# Side-chain swaps in a minibinder against a bacterial tetratricopeptide repeat-like protein

The target is a bacterial protein containing a tetratricopeptide repeat-like domain.

Target sequence: MKFDYRLPVLIAVLAVASAYYNVTRRAVPPGITQEEHFKRAEELHSKILREDGSIDKNKVREALAEYKLALDASDLRLSAKSHIGAGQMNILEGDTSAAIAEWKNVSVILPGDFESLRAMKSIADAMKENGQKEDAKEWYKKIVSEFGDSKLPQAMKVIVNSTRKEMN

Starting binder, a three-helix design of 77 residues: DKEYKEEAIVIVDLAYRFFDSFMEKEEKVSKKNIKRLKKFIKLLEKIVKNTKDSDFIKRFLKESKDLLAAIEEEREQ

Here is the predicted structure of the unmutated complex.
């Protein structure tokens, strides 16, 4: 009986190489994959409202999954926008607490910017709709305190003016 | 009992997303996107008309109209 160790050794080498390849093929450079996930999320998000005005709940779920994979992007504006989008998708899935948690990150990431103002407005509006009227008023006050005396682009003025009406 | 709250939230979000793109990229909002926003504002107006407890929707409707006016003003500059 002949026994040839070359074949068992080759099989072992290929098994090790295959295992190493499978483990390492998921390694993706930081930032590139997160930017792609953000772009996928934004495309899905743009399509959640159908032409008849109905909401595509499958695209909401898919956009949320893609935003979650972009939250830690090294590009701070991309990270902030991913938190805004994730919060919006969580609202549409009925998870108000998760939405508020996502939006709270935006002011840490981009203080003083439009994204921060938009996120704070979203927090306050969500709290108001959730029956947390006093908490909502505190957030509306924060908005006016931070943005109310600034010369603002027109879009930011719309948010601040709407906020002043909600404080009453 | 359908309150259309999700639809109102999405329509206001659409208006904000158009403004955010303009503020970031200095690109004017396209006429196609303005037409789309106007279509959804008309949907909100119809919902307000047909919904008894519509204070939530009325707030977002006003906000959407104010955002549309701001978008159109920026386009004219």
């Amino acid at each position: 009986m002949k026994f040839d160790y070359r074949l068992p050794v080759l099989i072992a080498v290929l098994a090790v190489a295959s295992a190493y390849y499978n483990v390492t093929r998921r390694a993706v450079p930081p930032g590139i994959t997160q930017e792609e996930h953000f772009k996928r999320a934004e495309e899905l998000h743009s399509k959640i409202l159908r032409e008849d005005g109905s909401i595509d709940k499958n695209k909401v779920r898919e956009a949320l999954a893609e935003y979650k994979l972009a939250l830690d992007a090294s590009d701070l504006r991309l990270s902030a926008k991913s938190h805004i989008g994730a919060g919006q998708m969580n609202i549409l899935e009925g998870d108000t607490s998760a939405a508020i948690a996502e939006w709270k990150n935006v002011s840490v990431i981009l203080p003083g910017d439009f994204e921060s103002l938009r996120a704070m407005k979203s927090i306050a509006d969500a709290m108001k709709e959730n029956g947390q009227k006093e908490d909502a008023k505190e957030w509306y006050k924060k908005i006016v305190s931070e943005f109310g005396d600034s010369k603002l682009p027109q879009a930011m003025k719309v948010i601040v003016n709407s906020t002043r009406k909600e404080m009453n | 009992d359908k309150e259309y709250k999700e639809e109102a939230i999405v329509i206001v979000d659409l208006a904000y997303r158009f403004f955010d793109s303009f503020m970031e990229k200095e690109e004017k909002v396209s006429k196609k996107n303005i037409k789309r926003l106007k279509k959804f504002i008309k949907l909100l107006e119809k919902i307000v008309k047909n919904t008894k407890d519509s204070d939530f929707i009325k707030r977002f409707l006003k906000e959407s109209k104010d955002l549309l006016a701001a978008i159109e003003e920026e386009r004219e500059q």

The site is mostly helical. On one side, target I48, L49, I55 and L92 form a nonpolar patch, with E42 and H45 nearby. On the other, target F114, P153, A155, M156, V158 and I159 offer a second nonpolar surface, adjoining a charged stretch that includes R118, K121, D125, K128 and E129.

All structures and outcomes here are computed predictions, not measurements. Each candidate carries one or more swaps in the binder and is compared with its parent, the best design up to that point.

## Helix 1 and the center of the site

With Y16→F, the binder is predicted to hold the target less firmly. Either ring lies against target R118 and I159, so the contacts do not explain the decline. The only chemical difference is the tyrosine hydroxyl, which may suit the partly polar surroundings of an arginine.

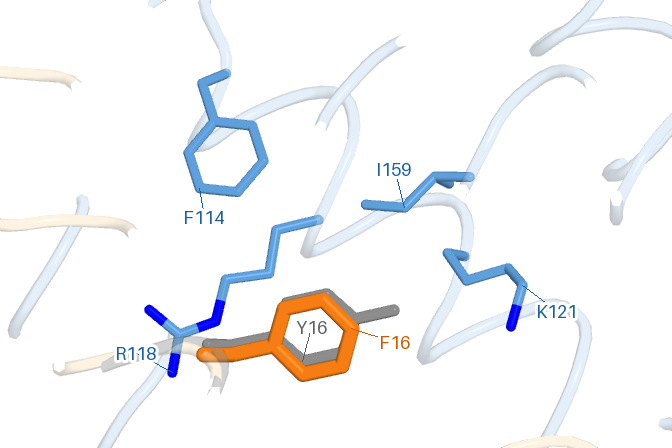
The Y16→F swap, with the old side chain in gray, the new one in orange, and target F114, R118, K121 and I159 in blue. Throughout, dashed lines are the polar contacts of just the one model drawn; a bond that most other predictions lack is treated as absent in the text.

Under R17→V, the computed affinity moves sharply downward. In the parent, binder R17 forms a salt bridge with target E42, hydrogen bonds to its backbone, and both rests on and hydrogen bonds to target H45. The valine candidate cannot be placed reliably on the target. A short nonpolar side chain can supply none of those polar interactions, which suggests that the arginine helps to position helix 1.

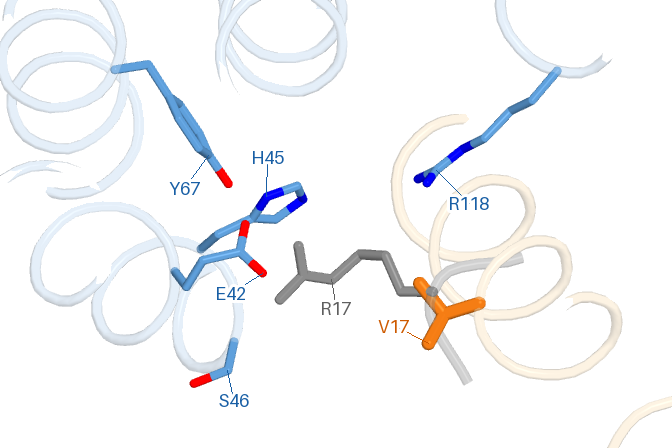
The R17→V swap beside target E42, H45, S46, Y67 and R118.

With the parent as the baseline, the combination of E6→N, F19→L and D20→S raises predicted affinity. Binder N6 stays against target L92 but gives up the glutamate's salt bridge to target K57. Binder L19 reaches target F114 as well as A155. At position 20, the aspartate pairs with target K81 but also sits near the like-charged E115; serine forfeits the pair, hydrogen bonds to E115 and remains against F114.

Elsewhere, binder Y16 gains a backbone hydrogen bond with target R118, binder R17 loses its hydrogen bond to target H45, and binder D66 and A70 leave target V158 and Q154. Turning a repulsion into a hydrogen bond is a plausible source of the gain, but no swap is tested alone. All three are carried forward.

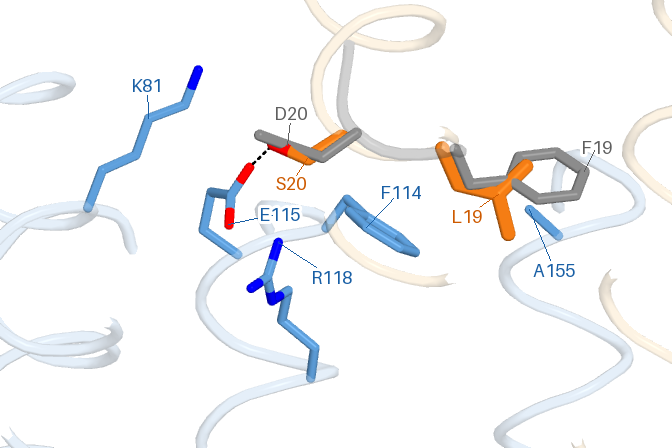
The D20→S and F19→L swaps among target K81, F114, E115, R118 and A155.

With R17→Y, the modelled hold on the target is weaker. Tyrosine leans on target E42 but lacks the arginine's salt bridge and backbone hydrogen bond there, as well as its contact with target H45. The backbone hydrogen bond between binder Y16 and target R118 also disappears. Bulk alone seems a poor substitute for a charged hydrogen-bond donor facing this glutamate.

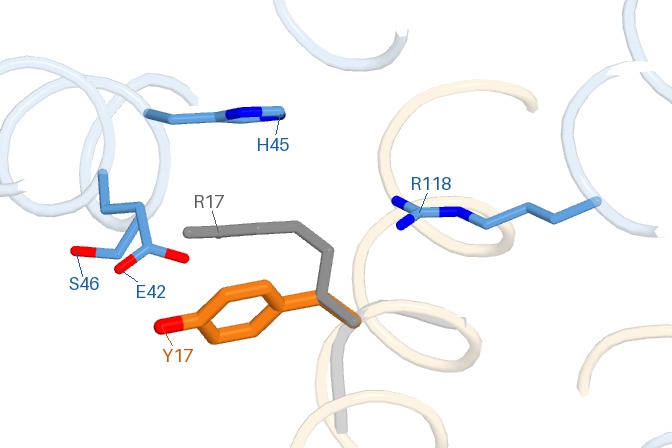
The R17→Y swap with target E42, H45, S46 and R118.

Under M23→Y, the expected affinity of the binder moves upward. Methionine sits against target F114, P153 and M156, and tyrosine keeps those neighbors while adding A155. A broad ring probably covers this nonpolar surface better than a flexible chain does. Binder Y16 loses its backbone hydrogen bond but now meets target F114, and binder D66 and A70 return to target V158 and Q154. Y23 becomes part of the parent.

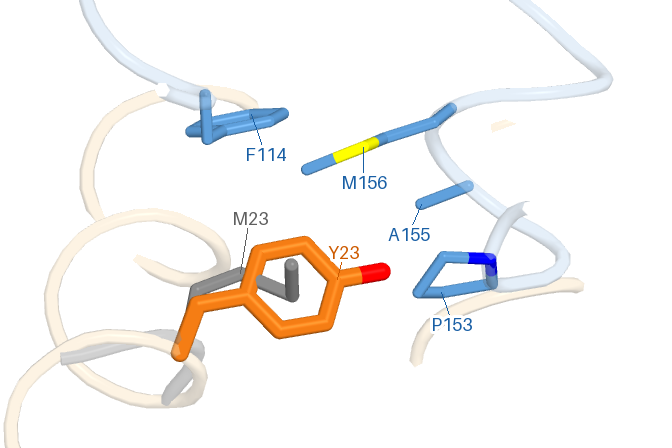
The M23→Y swap against target F114, P153, A155 and M156.

## Helix 1 and its flanking helices

Relative to this parent, R36→I, E63→F and E73→D together greatly lower predicted affinity. Binder R36, on helix 2, loses its hydrogen bond to the backbone of target S46, and binder E63, on helix 3, loses its salt bridge to target K121. Position 73 goes from grazing target Q154 to having no stable partner. The binder settles differently, with I36 against target A19, outside the site, and F63 against target V158, I159 and S162. The lost polar contacts may help set its orientation, although the swaps cannot be judged separately.

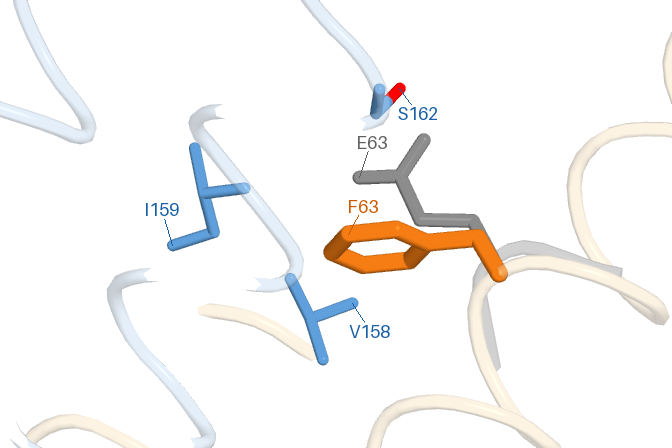
The E63→F swap with target V158, I159 and S162.

With Y16→W, the binder is predicted to grip the target much less firmly. Tryptophan retains the tyrosine's contacts with target F114, R118 and I159 and extends to K121. However, binder E7 and V10 come away from target I55, binder R36 loses its bond to target S46, and binder E24 approaches the like-charged target E115. The larger ring appears to be accommodated at the expense of the fit elsewhere.

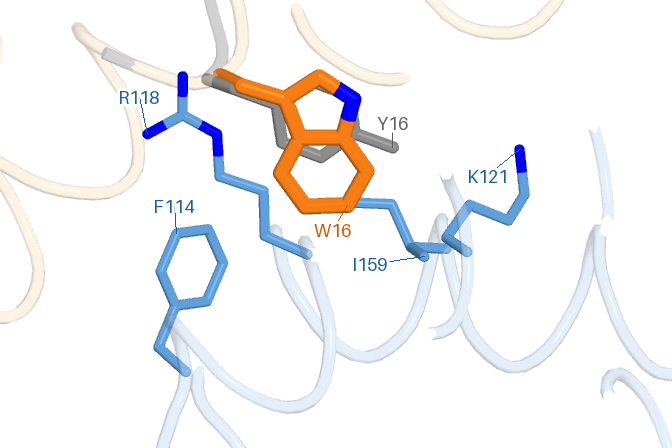
The Y16→W swap among target F114, R118, K121 and I159.

Under R17→Q, F56→S and R59→E, the modelled affinity falls steeply. Glutamine only brushes target E42 and R118, whereas the parent's arginine bonds to target E42 and H45. On helix 3, position 56 no longer rests on target E129, and position 59 loses its salt bridge to target E166. The binder is displaced, bringing its L14 and F18 against target V13 and V16. Each swap removes a contact, so any of them could contribute.

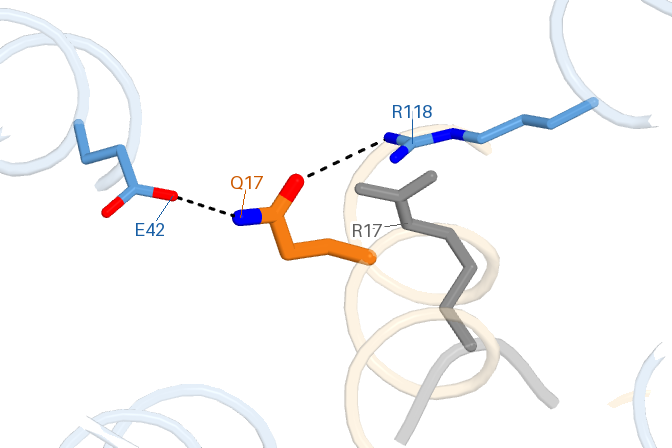
The R17→Q swap with target E42 and R118.

## The edges of the site and the polar contacts of helix 1

Against the parent baseline, A70→E lowers computed affinity by a wide margin. This helix 3 alanine fits against target Q154 and A155, while glutamate touches only Q154. Binder L19 also loses target A155, and binder E7 loses target I55. A long, charged side chain probably prevents the close approach that a methyl group allows.

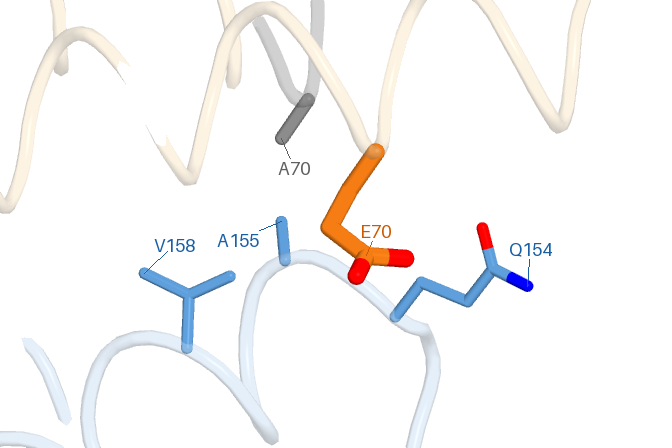
The A70→E swap beside target Q154, A155 and V158.

With L67→D, the predicted hold on the target is far weaker. Leucine on helix 3 lies against target V158, and with aspartate no dependable binding arrangement emerges. A carboxylate is costly to place against a nonpolar surface, and aspartate also favors helices less than leucine does. Either effect could be responsible.

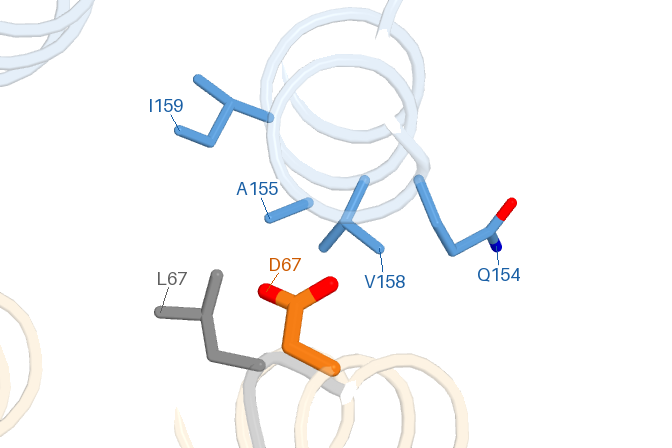
The L67→D swap shown with target Q154, A155, V158 and I159.

Under R59→V, the expected affinity drops substantially. The parent's arginine pairs with target E166 while lying near the like-charged target K128. Valine makes no lasting contact, so attraction and repulsion vanish together. A long polar side chain may suit this charged edge, and β-branched valine may suit the helix poorly, but the contacts alone do not account for so large a drop.

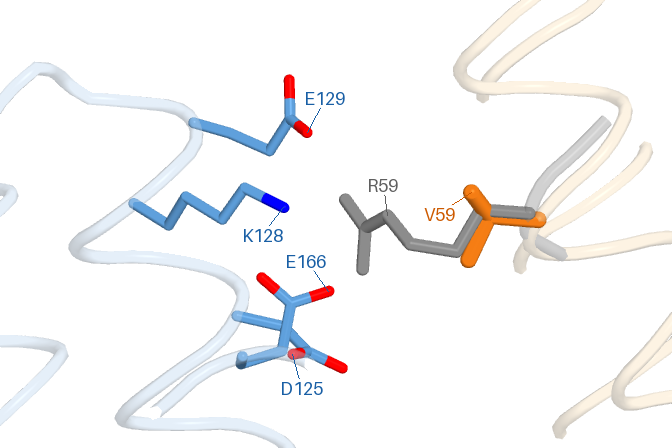
The R59→V swap with target D125, K128, E129 and E166.

Compared with the parent, F40→M strongly lowers predicted affinity. The phenylalanine on helix 2 rests on target L49, whereas methionine finds no consistent partner. The binder repositions, its E7 moving from target I55 to L49, and its Y16 and R17 no longer lie against target F114 and H45, respectively. Since methionine is also nonpolar, the shape and rigidity of the ring are likely to matter.

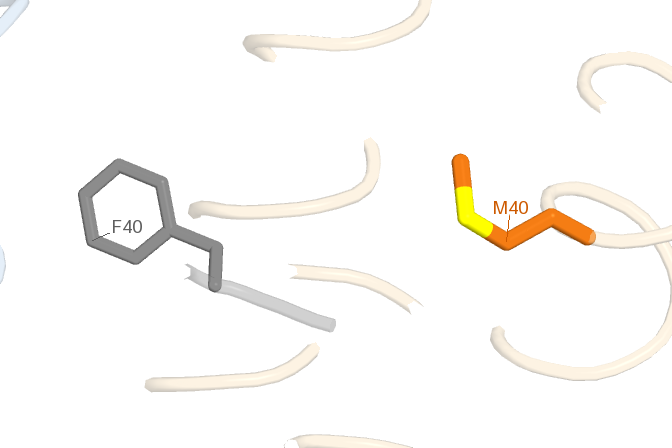
The F40→M swap in the binder, with no target residue drawn.

With R17→K, the binder holds the target far less firmly in the prediction. Lysine preserves the salt bridge to target E42 and the hydrogen bond to target H45, but does not lie against the histidine as arginine does. The binder shifts, separating its V10 from target I55 and its Y16 from target F114. Taken with the valine and tyrosine candidates, this suggests that the position needs the flat guanidinium group as well as its charge.

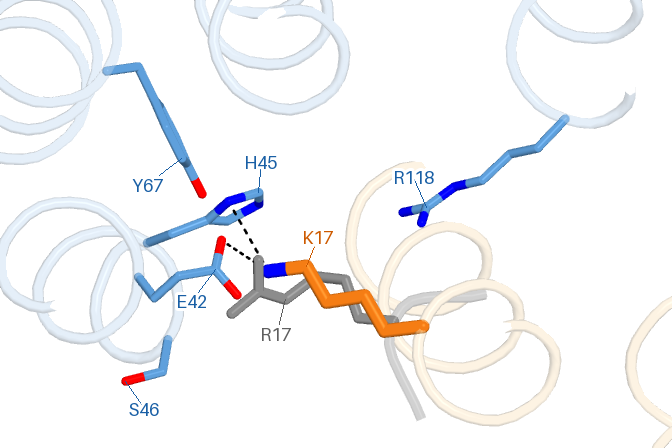
The R17→K swap beside target E42, H45, S46, Y67 and R118.

Under F40→Q, R59→S and A70→V, computed affinity moves far downward. In the parent these positions engage target L49, target E166, and target Q154 and A155, respectively. None of the replacements keeps a stable contact, and the binder sits differently. Each position is sensitive to an earlier single swap, but the share of the loss due to each of these residues is unresolved.

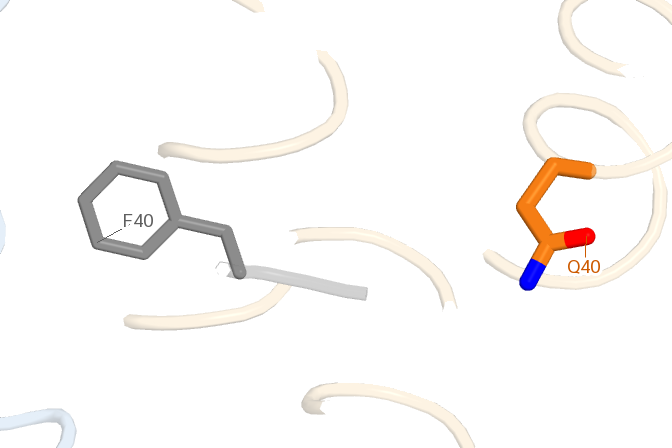
The F40→Q swap in the binder, shown without target residues.

## The charged stretch and the patch around target I55

With the parent as the reference, K2→R, E3→L and F56→L greatly lower modelled affinity. Binder positions 2 and 3 lie in a loop and have no persistent target contact before or after. Leucine at position 56 rests on target E129, as phenylalanine does. Binder Y16 loses target F114, but the contacts otherwise leave the result unexplained.

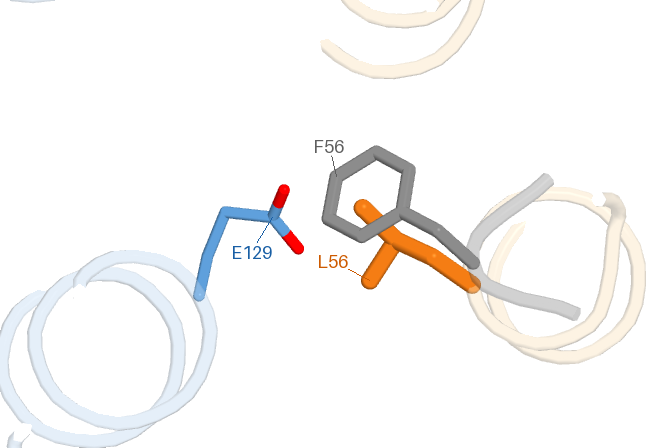
The F56→L swap next to target E129.

With F60→K, the binder is predicted to hold the target more firmly. The helix 3 phenylalanine scarcely reaches target D125, whereas lysine forms a salt bridge with it. That pairing appears to outweigh both the nearness of the like-charged target K121 and the loss of the bridge between binder R59 and target E166. In addition, binder N6 hydrogen bonds to the backbone of target L92, binder R36 transfers its hydrogen bond from the backbone of target S46 to that of L49, and binder E73 meets target Q154. K60 is carried forward.

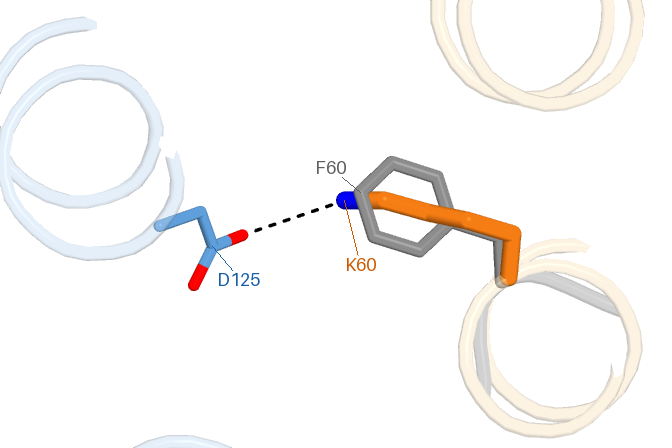
The F60→K swap next to target D125.

Under V10→I, I34→V and F56→A, the predicted affinity moves sharply downward. On helix 1, valine nestles among target I48, L49, I55 and L92, while isoleucine keeps only I48 and L49. Alanine at position 56 loses target E129, as does the salt bridge from binder K5. The binder reorients, bringing the previously uninvolved position 34 of helix 2 against target Q154. Crowding at position 10 and lost contact at position 56 are both plausible causes, but neither is isolated.

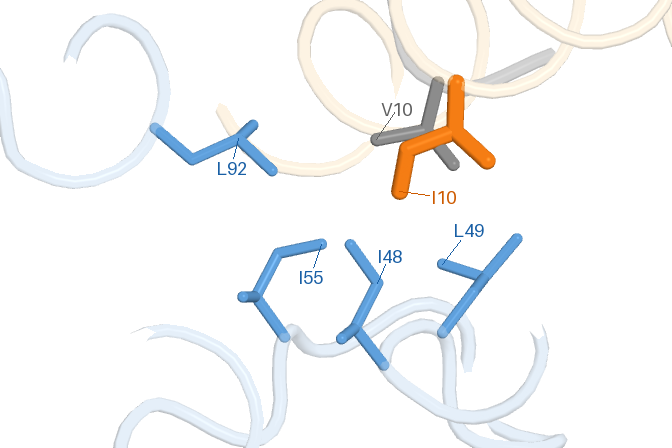
The V10→I swap with target I48, L49, I55 and L92.

## The interface as a whole

The best design carries E6→N, F19→L, D20→S, M23→Y and F60→K. It is predicted to bind far better than the starting binder, and its interface is modelled with confidence.

Final sequence: DKEYKNEAIVIVDLAYRFLSSFYEKEEKVSKKNIKRLKKFIKLLEKIVKNTKDSDFIKRKLKESKDLLAAIEEEREQ

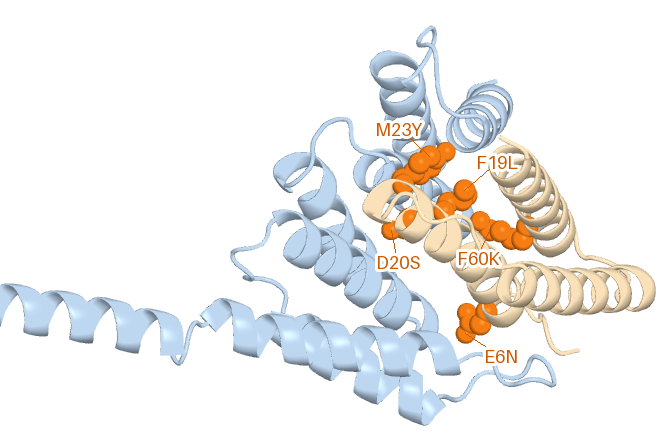
The whole final complex, with the target in pale blue, the binder in pale orange and the side chains that differ from the start as orange spheres.

The predictions favor an interface carried mainly by helix 1. They prefer arginine at binder position 17, facing target E42 and H45, and tyrosine over phenylalanine or tryptophan at position 16. Tyrosine is also favored at position 23, against target F114, P153 and A155. Binder N6, L19 and S20 are supported as a set, which places a small, neutral hydrogen-bonding group beside target E115. Binder V10 occupies the patch around target I55, and binder D13 links target H45 and R118, although neither is tested alone.

On the flanking helices, the predictions favor phenylalanine at position 40 against target L49, lysine at 60 opposite target D125, and the retention of arginine at 59, leucine at 67 and a small alanine at 70. They disfavor acidic residues at 67 and 70, near target V158 and A155. They also caution against seemingly conservative swaps at 16, 17 and 40, where this target appears to select for side-chain shape as well as for charge or hydrophobicity.